The target was a plant protein annotated as containing a leucine-rich repeat N-terminal domain, and the sequence used may represent only one domain of it. Its site lay across neighbouring strands and their adjoining loops, where hydrophobic side chains alternated with polar and charged ones. The binder was an antibody Fv. All structures and binding effects described here were computed, and none was measured.

Target sequence: MWNNISGEIPVEIGNITSLELIFLSGNELTGAVPEQLGFLPNLRIMQIDDNKLSGPIPLSFANLNKTKHFHMNNNSLSGQIPAELSKLPNLIHLLLDNNNFSGILPPELSKTPNLTILYAFLFCPMCIVT

Starting Fv: VH: QVQLVQSGAEVKKPGSSVKVSCKASGGFTEDLIISWVRQAPGQGLEWMGGILPEYGFANYAQKFQGRVTITADESTSTAYMELSSLRSEDTAVYYCARSEYYSEDGNSIWGQGTMVTVSS VL: DIQMTQSPSTLSASVGDRVTITCRASRDITFFLAWYQQKPGKAPKLLIYLANKLQSGVPSRFSGSGSGTEFTLTISSLQPDDFATYYCQQDYRQLLYTFGGGTKVEIK

Co-folded model of the target and the binder:
């Protein structure tokens, strides 16, 4: 965490099915977020914030049924925020601020069962308690 | 009620190591973080490192990389901080504190502190 | 590591004064900032978490404000029990926390 690691996130990380934690925050990582990270059945924390990642949030992330914390803020992510994230049963914190997302915040996120913090755009409050 | 109880004061010589324990009376819960914070006499608080005992994952402030090792024993609900190659500047009170990973509650529970004195 | 800069380092005030302590982060930490009070010989006591939320049992004369890189702790009417040292702490980067240098509030 918080190093000068560069390059892209390897798609092969998605083959490590026992993986529970991804801590890649504060590096120089580039390229798209691999959809293969959404195939990690035991992942509980995804912390990839503060990098130079680009492209959309993969739709496969809606399969991360054990994940409590999605921290993808401070990157160059783009596209629309997937409404399907509202179906994640254990999601507590969703940090997406300081990116290049377009469109509106999906209203379906208000129905995310355990979500307590949502920060998506410059004007989104830090602590959305549901 | 959760409490953090630390081991007793220690007097050490330069170049040696110290290992301080921190027992969580309520046990280790899901997403628990145990942090180690020190304070030299008359100085401010200095975060040294912390651990997620559930995963055995520890991380350290850059200043302490290579000298500090933080571990946890889930069976005894005890975290440990070991500081090696001690110098006189390491004379301080060492605290453990608990929080939860991205908790909304902050660090509301602190151990009583352990005085470590490094002298010849 | 995220650097936290507190000002002033020492502040002289009288009972009844409004006291303001500032904390600046080296980068945007959104709202992930806590304030602690510490008296000599004691462990720190949490006052404020998430920049502006008052910990249970803390008097309402304490308040926190700010976001991003600039944060303020305010004591609306200083009481004798409030002469202490105050620390900010970022918890934006979990398992890599940072304290500010502290602000000692002294009797004028």
């Amino acid at each position: 965490m918080w190093n000068n690691i560069s390059g892209e996130i390897p798609v092969e990380i998605g083959n490590i099915t026992s993986l529970e934690l991804i801590f890649l925050s504060g590096n120089e990582l580039t390229g798209a977020v691999p959809e293969q990270l959404g195939f990690l059945p035991n992942l509980r924390i995804m912390q990839i914030d503060d990098n130079k990642l680009s492209g959309p949030i993969p739709l496969s992330f809606a399969n991360l049924n054990k994940t409590k914390h999605f921290h993808m803020n401070n990157n160059s992510l783009s596209g629309q925020i997937p409404a399907e994230l509202s179906k994640l049963p254990n999601l507590i914190h969703l940090l997406l601020d300081n990116n290049n997302f377009s469109g509106i915040l999906p209203p379906e996120l208000s129905k995310t069962p355990n979500l307590t913090i949502l920060y998506a755009f410059l004007f989104c409050p830090m602590c959305i308690v549901t | 009620q959760v409490q953090l109880v630390q081991s007793g004061a220690e007097v050490k010589k330069p170049g040696s190591s110290v290992k301080v324990s921190c027992k969580a009376s309520g046990g280790f819960t899901e997403d628990l973080i145990i942090s180690w914070v020190r304070q030299a006499p008359g100085q401010g608080l200095e975060w040294m490192g912390g651990i997620l005992p559930e995963y055995g994952f520890a991380n350290y402030a850059q200043k302490f990389q290579g000298r500090v090792t933080i571990t946890a024993d889930e069976s005894t609900s005890t975290a440990y901080m070991e500081l090696s190659s001690l110098r006189s500047e390491d004379t301080a009170v060492y605290y453990c504190a608990r929080s939860e990973y991205y908790s909304e509650d902050g660090n509301s529970i602190w151990g009583q502190g352990t005085m470590v004195t490094v002298s010849s | 590591d995220i650097q936290m800069t507190q000002s002033p380092s020492t502040l002289s005030a009288s009972v009844g004064d409004r006291v303001t302590i500032t904390c600046r982060a080296s980068r945007d930490i959104t709202f992930f900032l806590a304030w602690y009070q510490q008296k000599p010989g004691k462990a720190p006591k949490l006052l404020i978490y998430l920049a502006n939320k008052l910990q249970s049992g803390v008097p309402s004369r304490f308040s926190g404000s700010g976001s991003g890189t600039e944060f303020t702790l305010t004591i609306s009417s200083l009481q004798p029990d409030d002469f202490a040292t105050y620390y900010c702490q970022q918890d934006y980067r979990q398992l890599l926390y940072t304290f500010g240098g502290g602000t000692k509030v002294e009797i004028k």

Residues are numbered sequentially along each chain. Binder residues carry the prefix VH or VL, and unprefixed residues belong to the target. Each trial was compared with the reference, the best design up to that point.

In the first trial, VH Y55L with VL R93V weakened predicted binding. The tyrosine in CDR-H2 had packed against L21 and R44 and hydrogen-bonded to R44, whereas leucine, which has no hydroxyl, rested against E20. In CDR-L3, valine gave up the arginine's contact with W2 and only grazed Q47. Either loss could have been responsible.

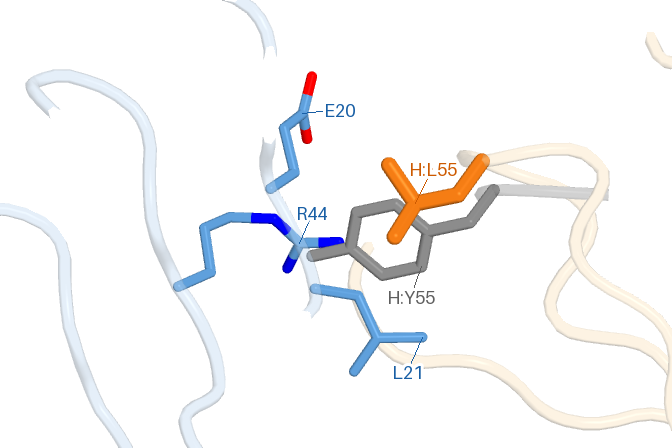
VH Y55L beside E20, L21 and R44, with the old side chain gray, the new one orange and target residues blue. Dashes in these pictures mark polar contacts in a single prediction; the text follows the consensus of the predictions, so the two can differ.

For VH E30Q with VL F32Y, the prediction was little change. The neutral glutamine in CDR-H1 gave up salt bridges to R44 and K68. In CDR-L1, tyrosine brushed L95 and Y119 where phenylalanine had made no steady contact. The bridges may have been worth little, or the two effects may have cancelled.

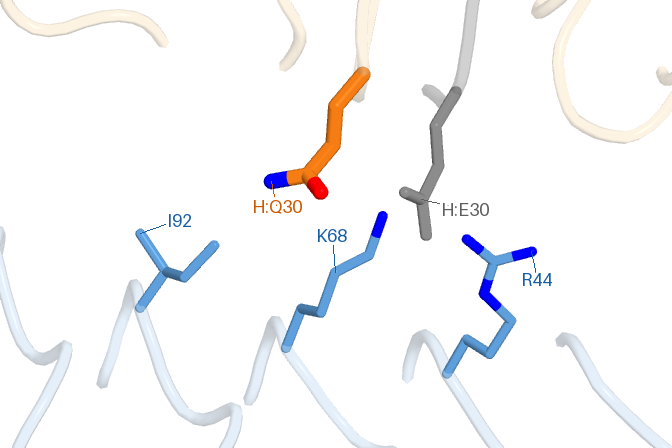
VH E30Q near R44, K68 and I92.

Introducing VH Y102S and VL R93Q was expected to leave binding intact. Serine in CDR-H3 lost the ring's packing on H71 and scarcely reached H93, while glutamine lay against W2 as arginine had. That contact apparently needed no positive charge.

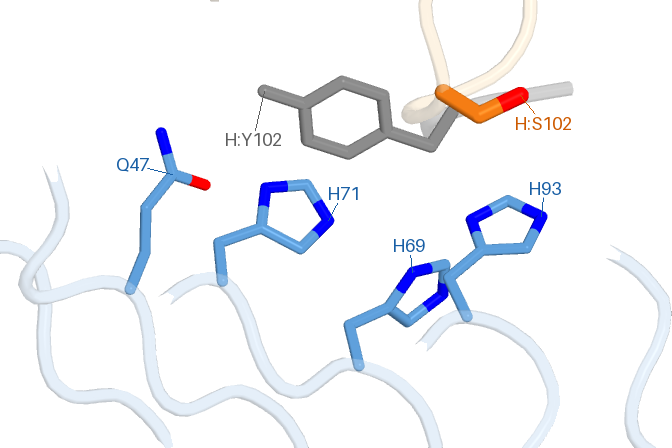
VH Y102S among Q47, H69, H71 and H93.

With VL T30K and VL Q94T, the modelled binder appeared to bind more tightly. Threonine in CDR-L1 had only skimmed D97, but the longer lysine formed a salt bridge with it and packed against N73 and Y119. In CDR-L3, a glutamine that grazed M1 and W2 gave way to a threonine hydrogen-bonded to Q47. Both positions thus gained a polar partner, although their contributions could not be separated. This design became the reference.

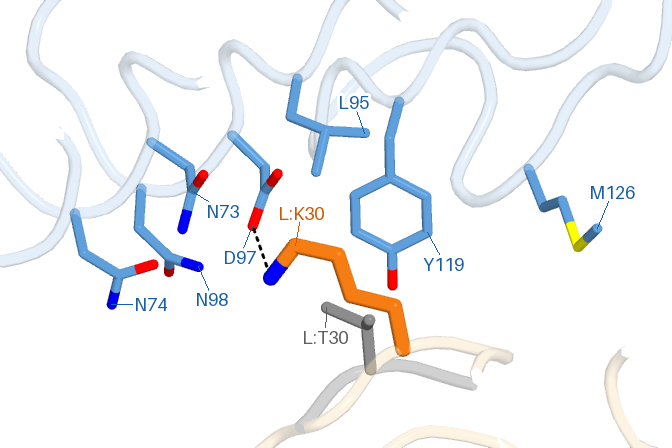
VL T30K with N73, N74, L95, D97, N98, Y119 and M126.

The binder bearing VH F57L was predicted to engage the target about as tightly as the reference did. Leucine in CDR-H2 kept the contact with F23 and lost the one with M1, suggesting that an aliphatic side chain could cover F23 as adequately as a ring.

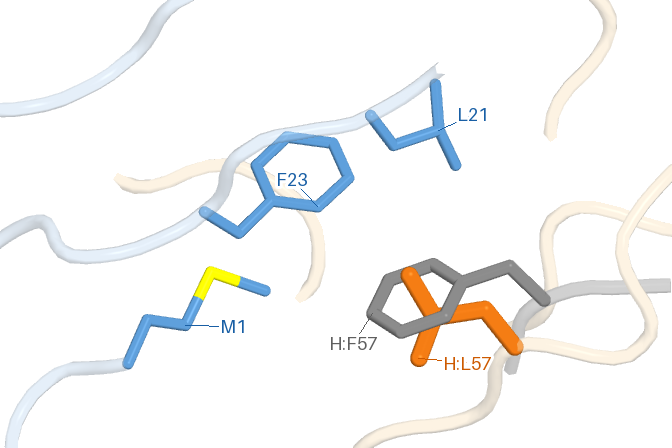
VH F57L beside M1, L21 and F23.

Under VH D31Q and VL K30N, the computed interaction was disfavoured. Glutamine still packed on K68 but lacked the aspartate's salt bridges to it and R44. Asparagine stayed against Y119, but offered D97 only a neutral hydrogen bond and no longer packed on N73. Charge pairing was removed at both positions, so the cost could not be assigned to one.

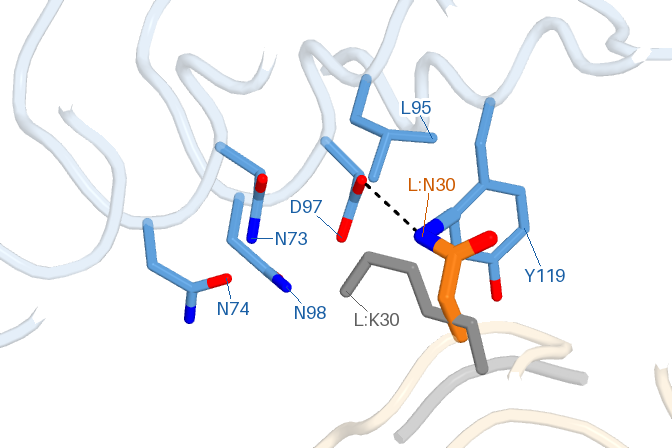
VL K30N with N73, N74, L95, D97, N98 and Y119.

VH Y101L strengthened predicted binding. In CDR-H3 of the reference, tyrosine had packed on I45 and H69, whereas leucine packed on I45 alone. Elsewhere, VH Y55 gained a hydrogen bond to E20, VL F31 met I117 and VL R93 paired with D50, while VH E30 lost its bridge to K68. A compact hydrophobic side chain probably suited I45 and let the surrounding loops settle. The substitution was carried forward.

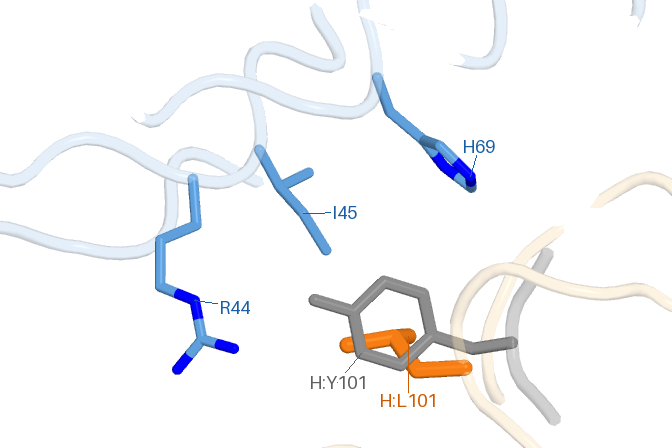
VH Y101L beside R44, I45 and H69.

For VH E30Q with VH L101Y, the prediction was worse binding. Glutamine lost the salt bridge to R44. The restored tyrosine packed on I45 and H69 and hydrogen-bonded to Q47 and H69, but the links from VH Y55 to E20 and from VL R93 to D50 disappeared. The result agreed with the preceding trial, and showed that added hydrogen bonds at one position need not improve a whole interface.

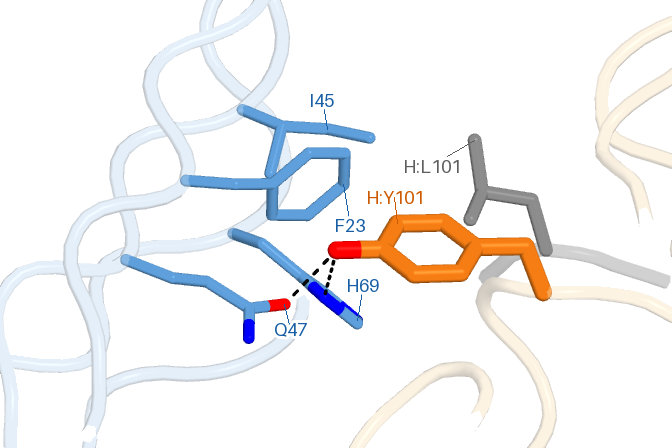
VH L101Y among F23, I45, Q47 and H69.

Introducing VH E104L and VL T94P was expected to lower binding. Leucine in CDR-H3 still packed on H93 but could not hydrogen-bond to it as glutamate had. Proline lost the threonine's hydrogen bond to Q47 and its packing on F23. Each substitution left a polar target side chain without its former partner, and proline may also have constrained CDR-L3.

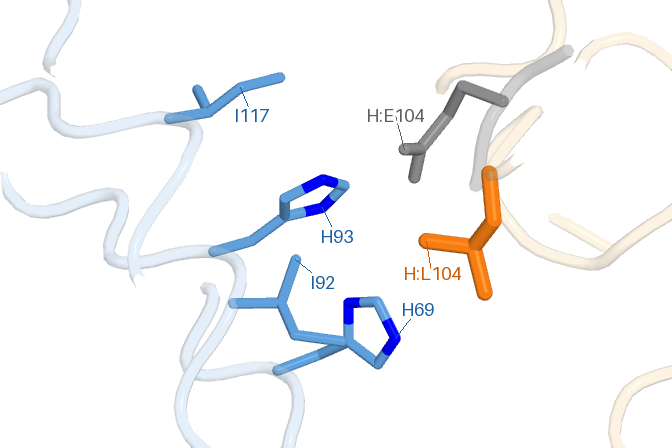
VH E104L with H69, I92, H93 and I117.

With VH E30S and VL F32I, the modelled binder appeared to bind less tightly. Serine barely reached R44, the glutamate's salt-bridge partner. The phenylalanine had by now settled against L95 and I117, and isoleucine made no steady contact in its place. Although equally nonpolar, the shorter, branched side chain probably could not span the gap.

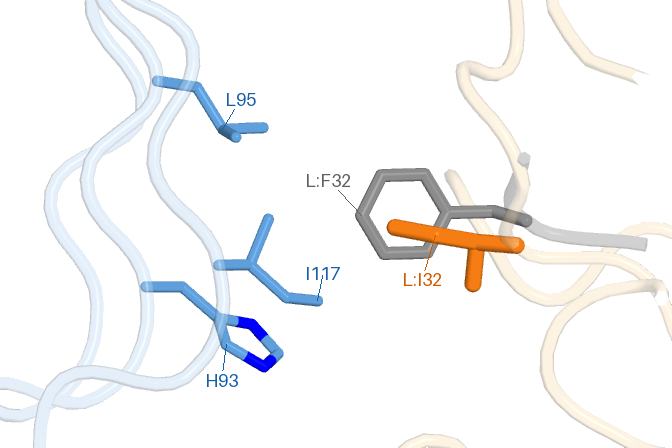
VL F32I near H93, L95 and I117.

The binder bearing VH E30D was predicted to hold the target about as tightly as the reference did. Aspartate, one methylene shorter, lost both the packing and the salt bridge with R44. This single substitution suggested that the bridge contributed little, and that the earlier setbacks involving VH position 30 owed more to the accompanying changes.

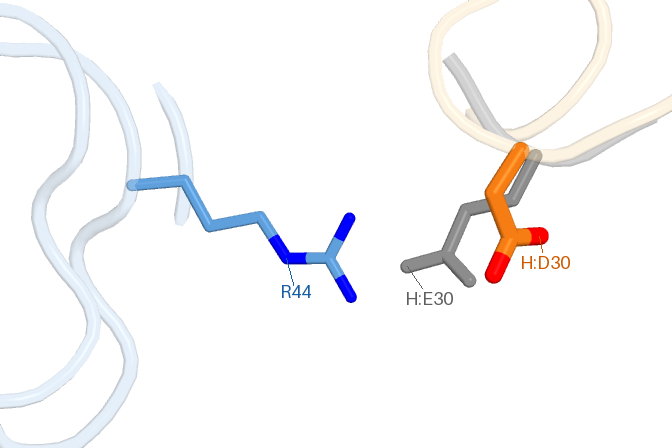
VH E30D near R44.

Under VH Y55L and VL R27F, the computed interaction was disfavoured. Leucine preserved packing on E20 and L21 but lost the tyrosine's hydrogen bonds to E20 and R44. In CDR-L1, phenylalanine lay against D50 where arginine had formed a salt bridge, a poor chemical match for a carboxylate. The hydrogen bond from VL Y92 to D50 vanished as well.

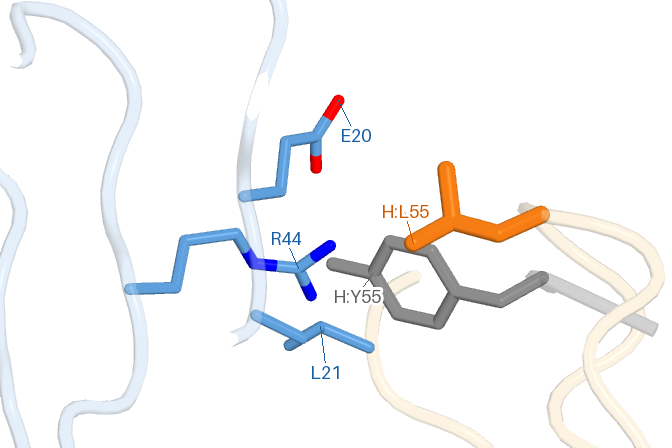
VH Y55L beside E20, L21 and R44.

VL K30T with VL T94P weakened predicted binding. Threonine only grazed N73, giving up the bridge to D97 and the packing on Y119, while proline again made only glancing contacts with the region around Q47. Both of the interactions gained in the fourth trial were thereby removed.

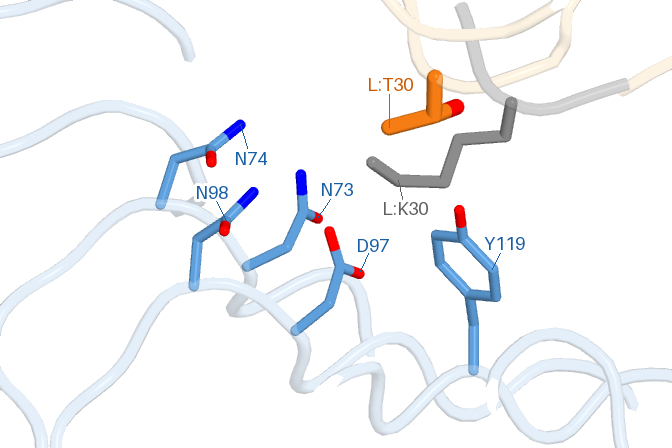
VL K30T with N73, N74, D97, N98 and Y119.

For VL F31W, the prediction was worse binding. Phenylalanine in CDR-L1 had packed on both I117 and Y119, but tryptophan kept only Y119. Polar contacts from VH D31 to R44 and from VH Y55 to E20 were also lost. The larger, rigid indole may have fitted this patch less well and disturbed the wider interface.

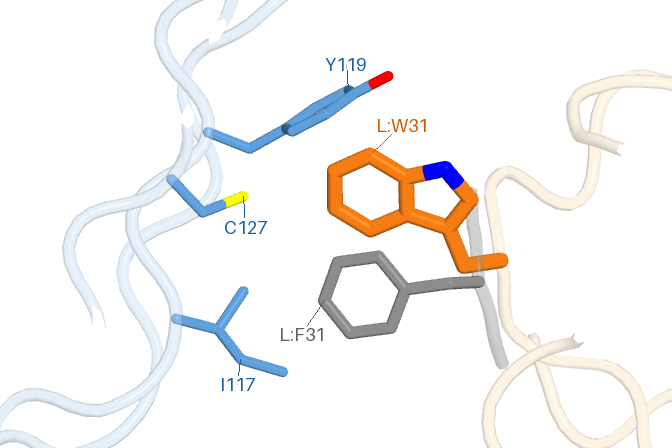
VL F31W beside I117, Y119 and C127.

Introducing VH E30Y and VH Y55V was expected to leave binding intact. The new tyrosine only brushed R44 and K68, and valine kept the packing on L21 while losing the hydrogen bonds to E20 and R44. The contacts did not explain this tolerance. It did caution against blaming the two VH Y55L results on the missing hydroxyl alone.

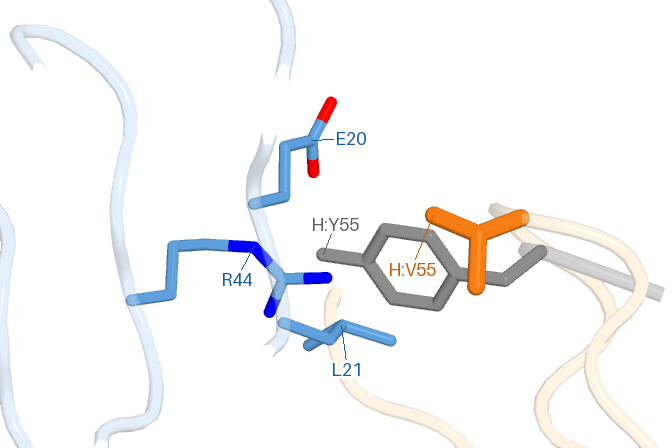
VH Y55V beside E20, L21 and R44.

With VL K30E and VL F32I, the modelled binder appeared to bind less tightly. Glutamate hydrogen-bonded to N74 but placed a negative charge near D97, where lysine had supplied a positive one. Isoleucine again lost the contacts with L95 and I117, and the binding pose shifted. Repulsion and lost packing were both plausible causes.

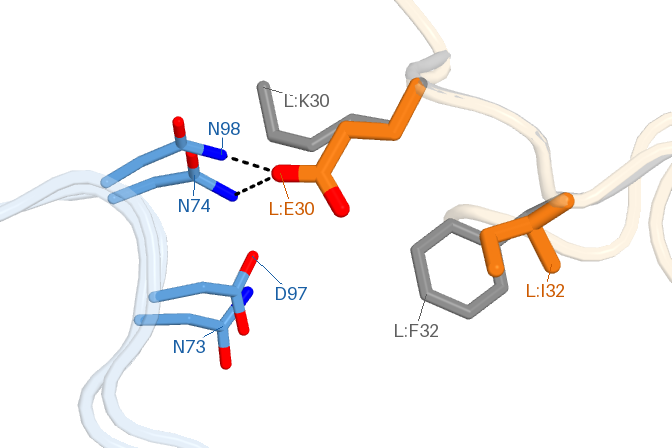
VL K30E and VL F32I near N73, N74, D97 and N98, with the old binder laid onto the new pose.

The binder bearing VH D31G and VL F31M was predicted to engage the target more tightly than the reference did. Glycine gave up the salt bridges to R44 and K68 and made no steady contact. Methionine retained packing on both I117 and Y119, while neighbouring VL F32 gained H93 and the backbone of VH Y102 hydrogen-bonded to H69. Flexibility at either substituted position may have allowed a closer fit, but neither was tested alone. Both were kept.

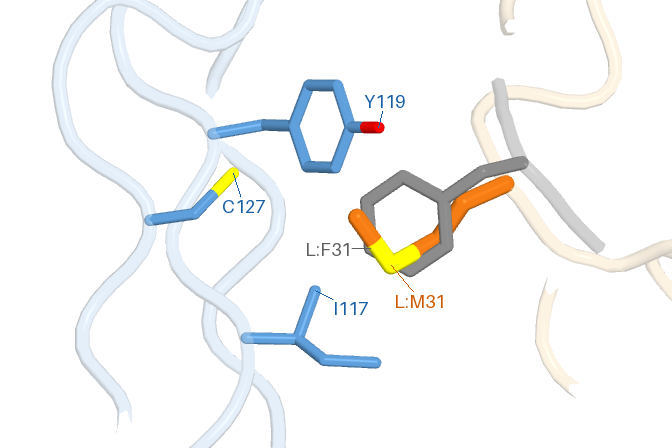
VL F31M beside I117, Y119 and C127.

That design was the best overall, with a confidently modelled interface and predicted binding far better than at the start. It carried VH D31G and VH Y101L together with VL T30K, VL F31M and VL Q94T.

Final Fv: VH: QVQLVQSGAEVKKPGSSVKVSCKASGGFTEGLIISWVRQAPGQGLEWMGGILPEYGFANYAQKFQGRVTITADESTSTAYMELSSLRSEDTAVYYCARSELYSEDGNSIWGQGTMVTVSS VL: DIQMTQSPSTLSASVGDRVTITCRASRDIKMFLAWYQQKPGKAPKLLIYLANKLQSGVPSRFSGSGSGTEFTLTISSLQPDDFATYYCQQDYRTLLYTFGGGTKVEIK

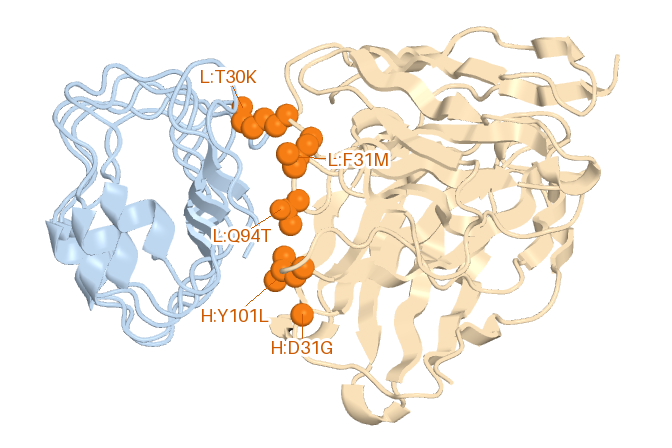
The final complex, with the target pale blue, the binder pale orange and side chains that differ from the start as orange spheres.

The predictions favoured a binder that covered this target's hydrophobic strand residues with well-sized side chains. The clearest case was leucine rather than tyrosine at VH 101, against I45. Methionine at VL 31 and phenylalanine at VL 32 covered I117, Y119 and L95, while either phenylalanine or leucine served at VH 57, against F23. On the evidence of paired substitutions, the acidic loop residues were best met by positive charges, lysine at VL 30 for D97 and arginine at VL 27 for D50. Hydrogen-bonding partners were likewise favoured, threonine at VL 94 for Q47 and glutamate at VH 104 for H93.

Salt bridges from VH 30 and VH 31 to R44 and K68 appeared dispensable. The predictions argued against tryptophan at VL 31 and, less directly, against an acid facing D97, isoleucine at VL 32, proline at VL 94 and leucine at VH 55.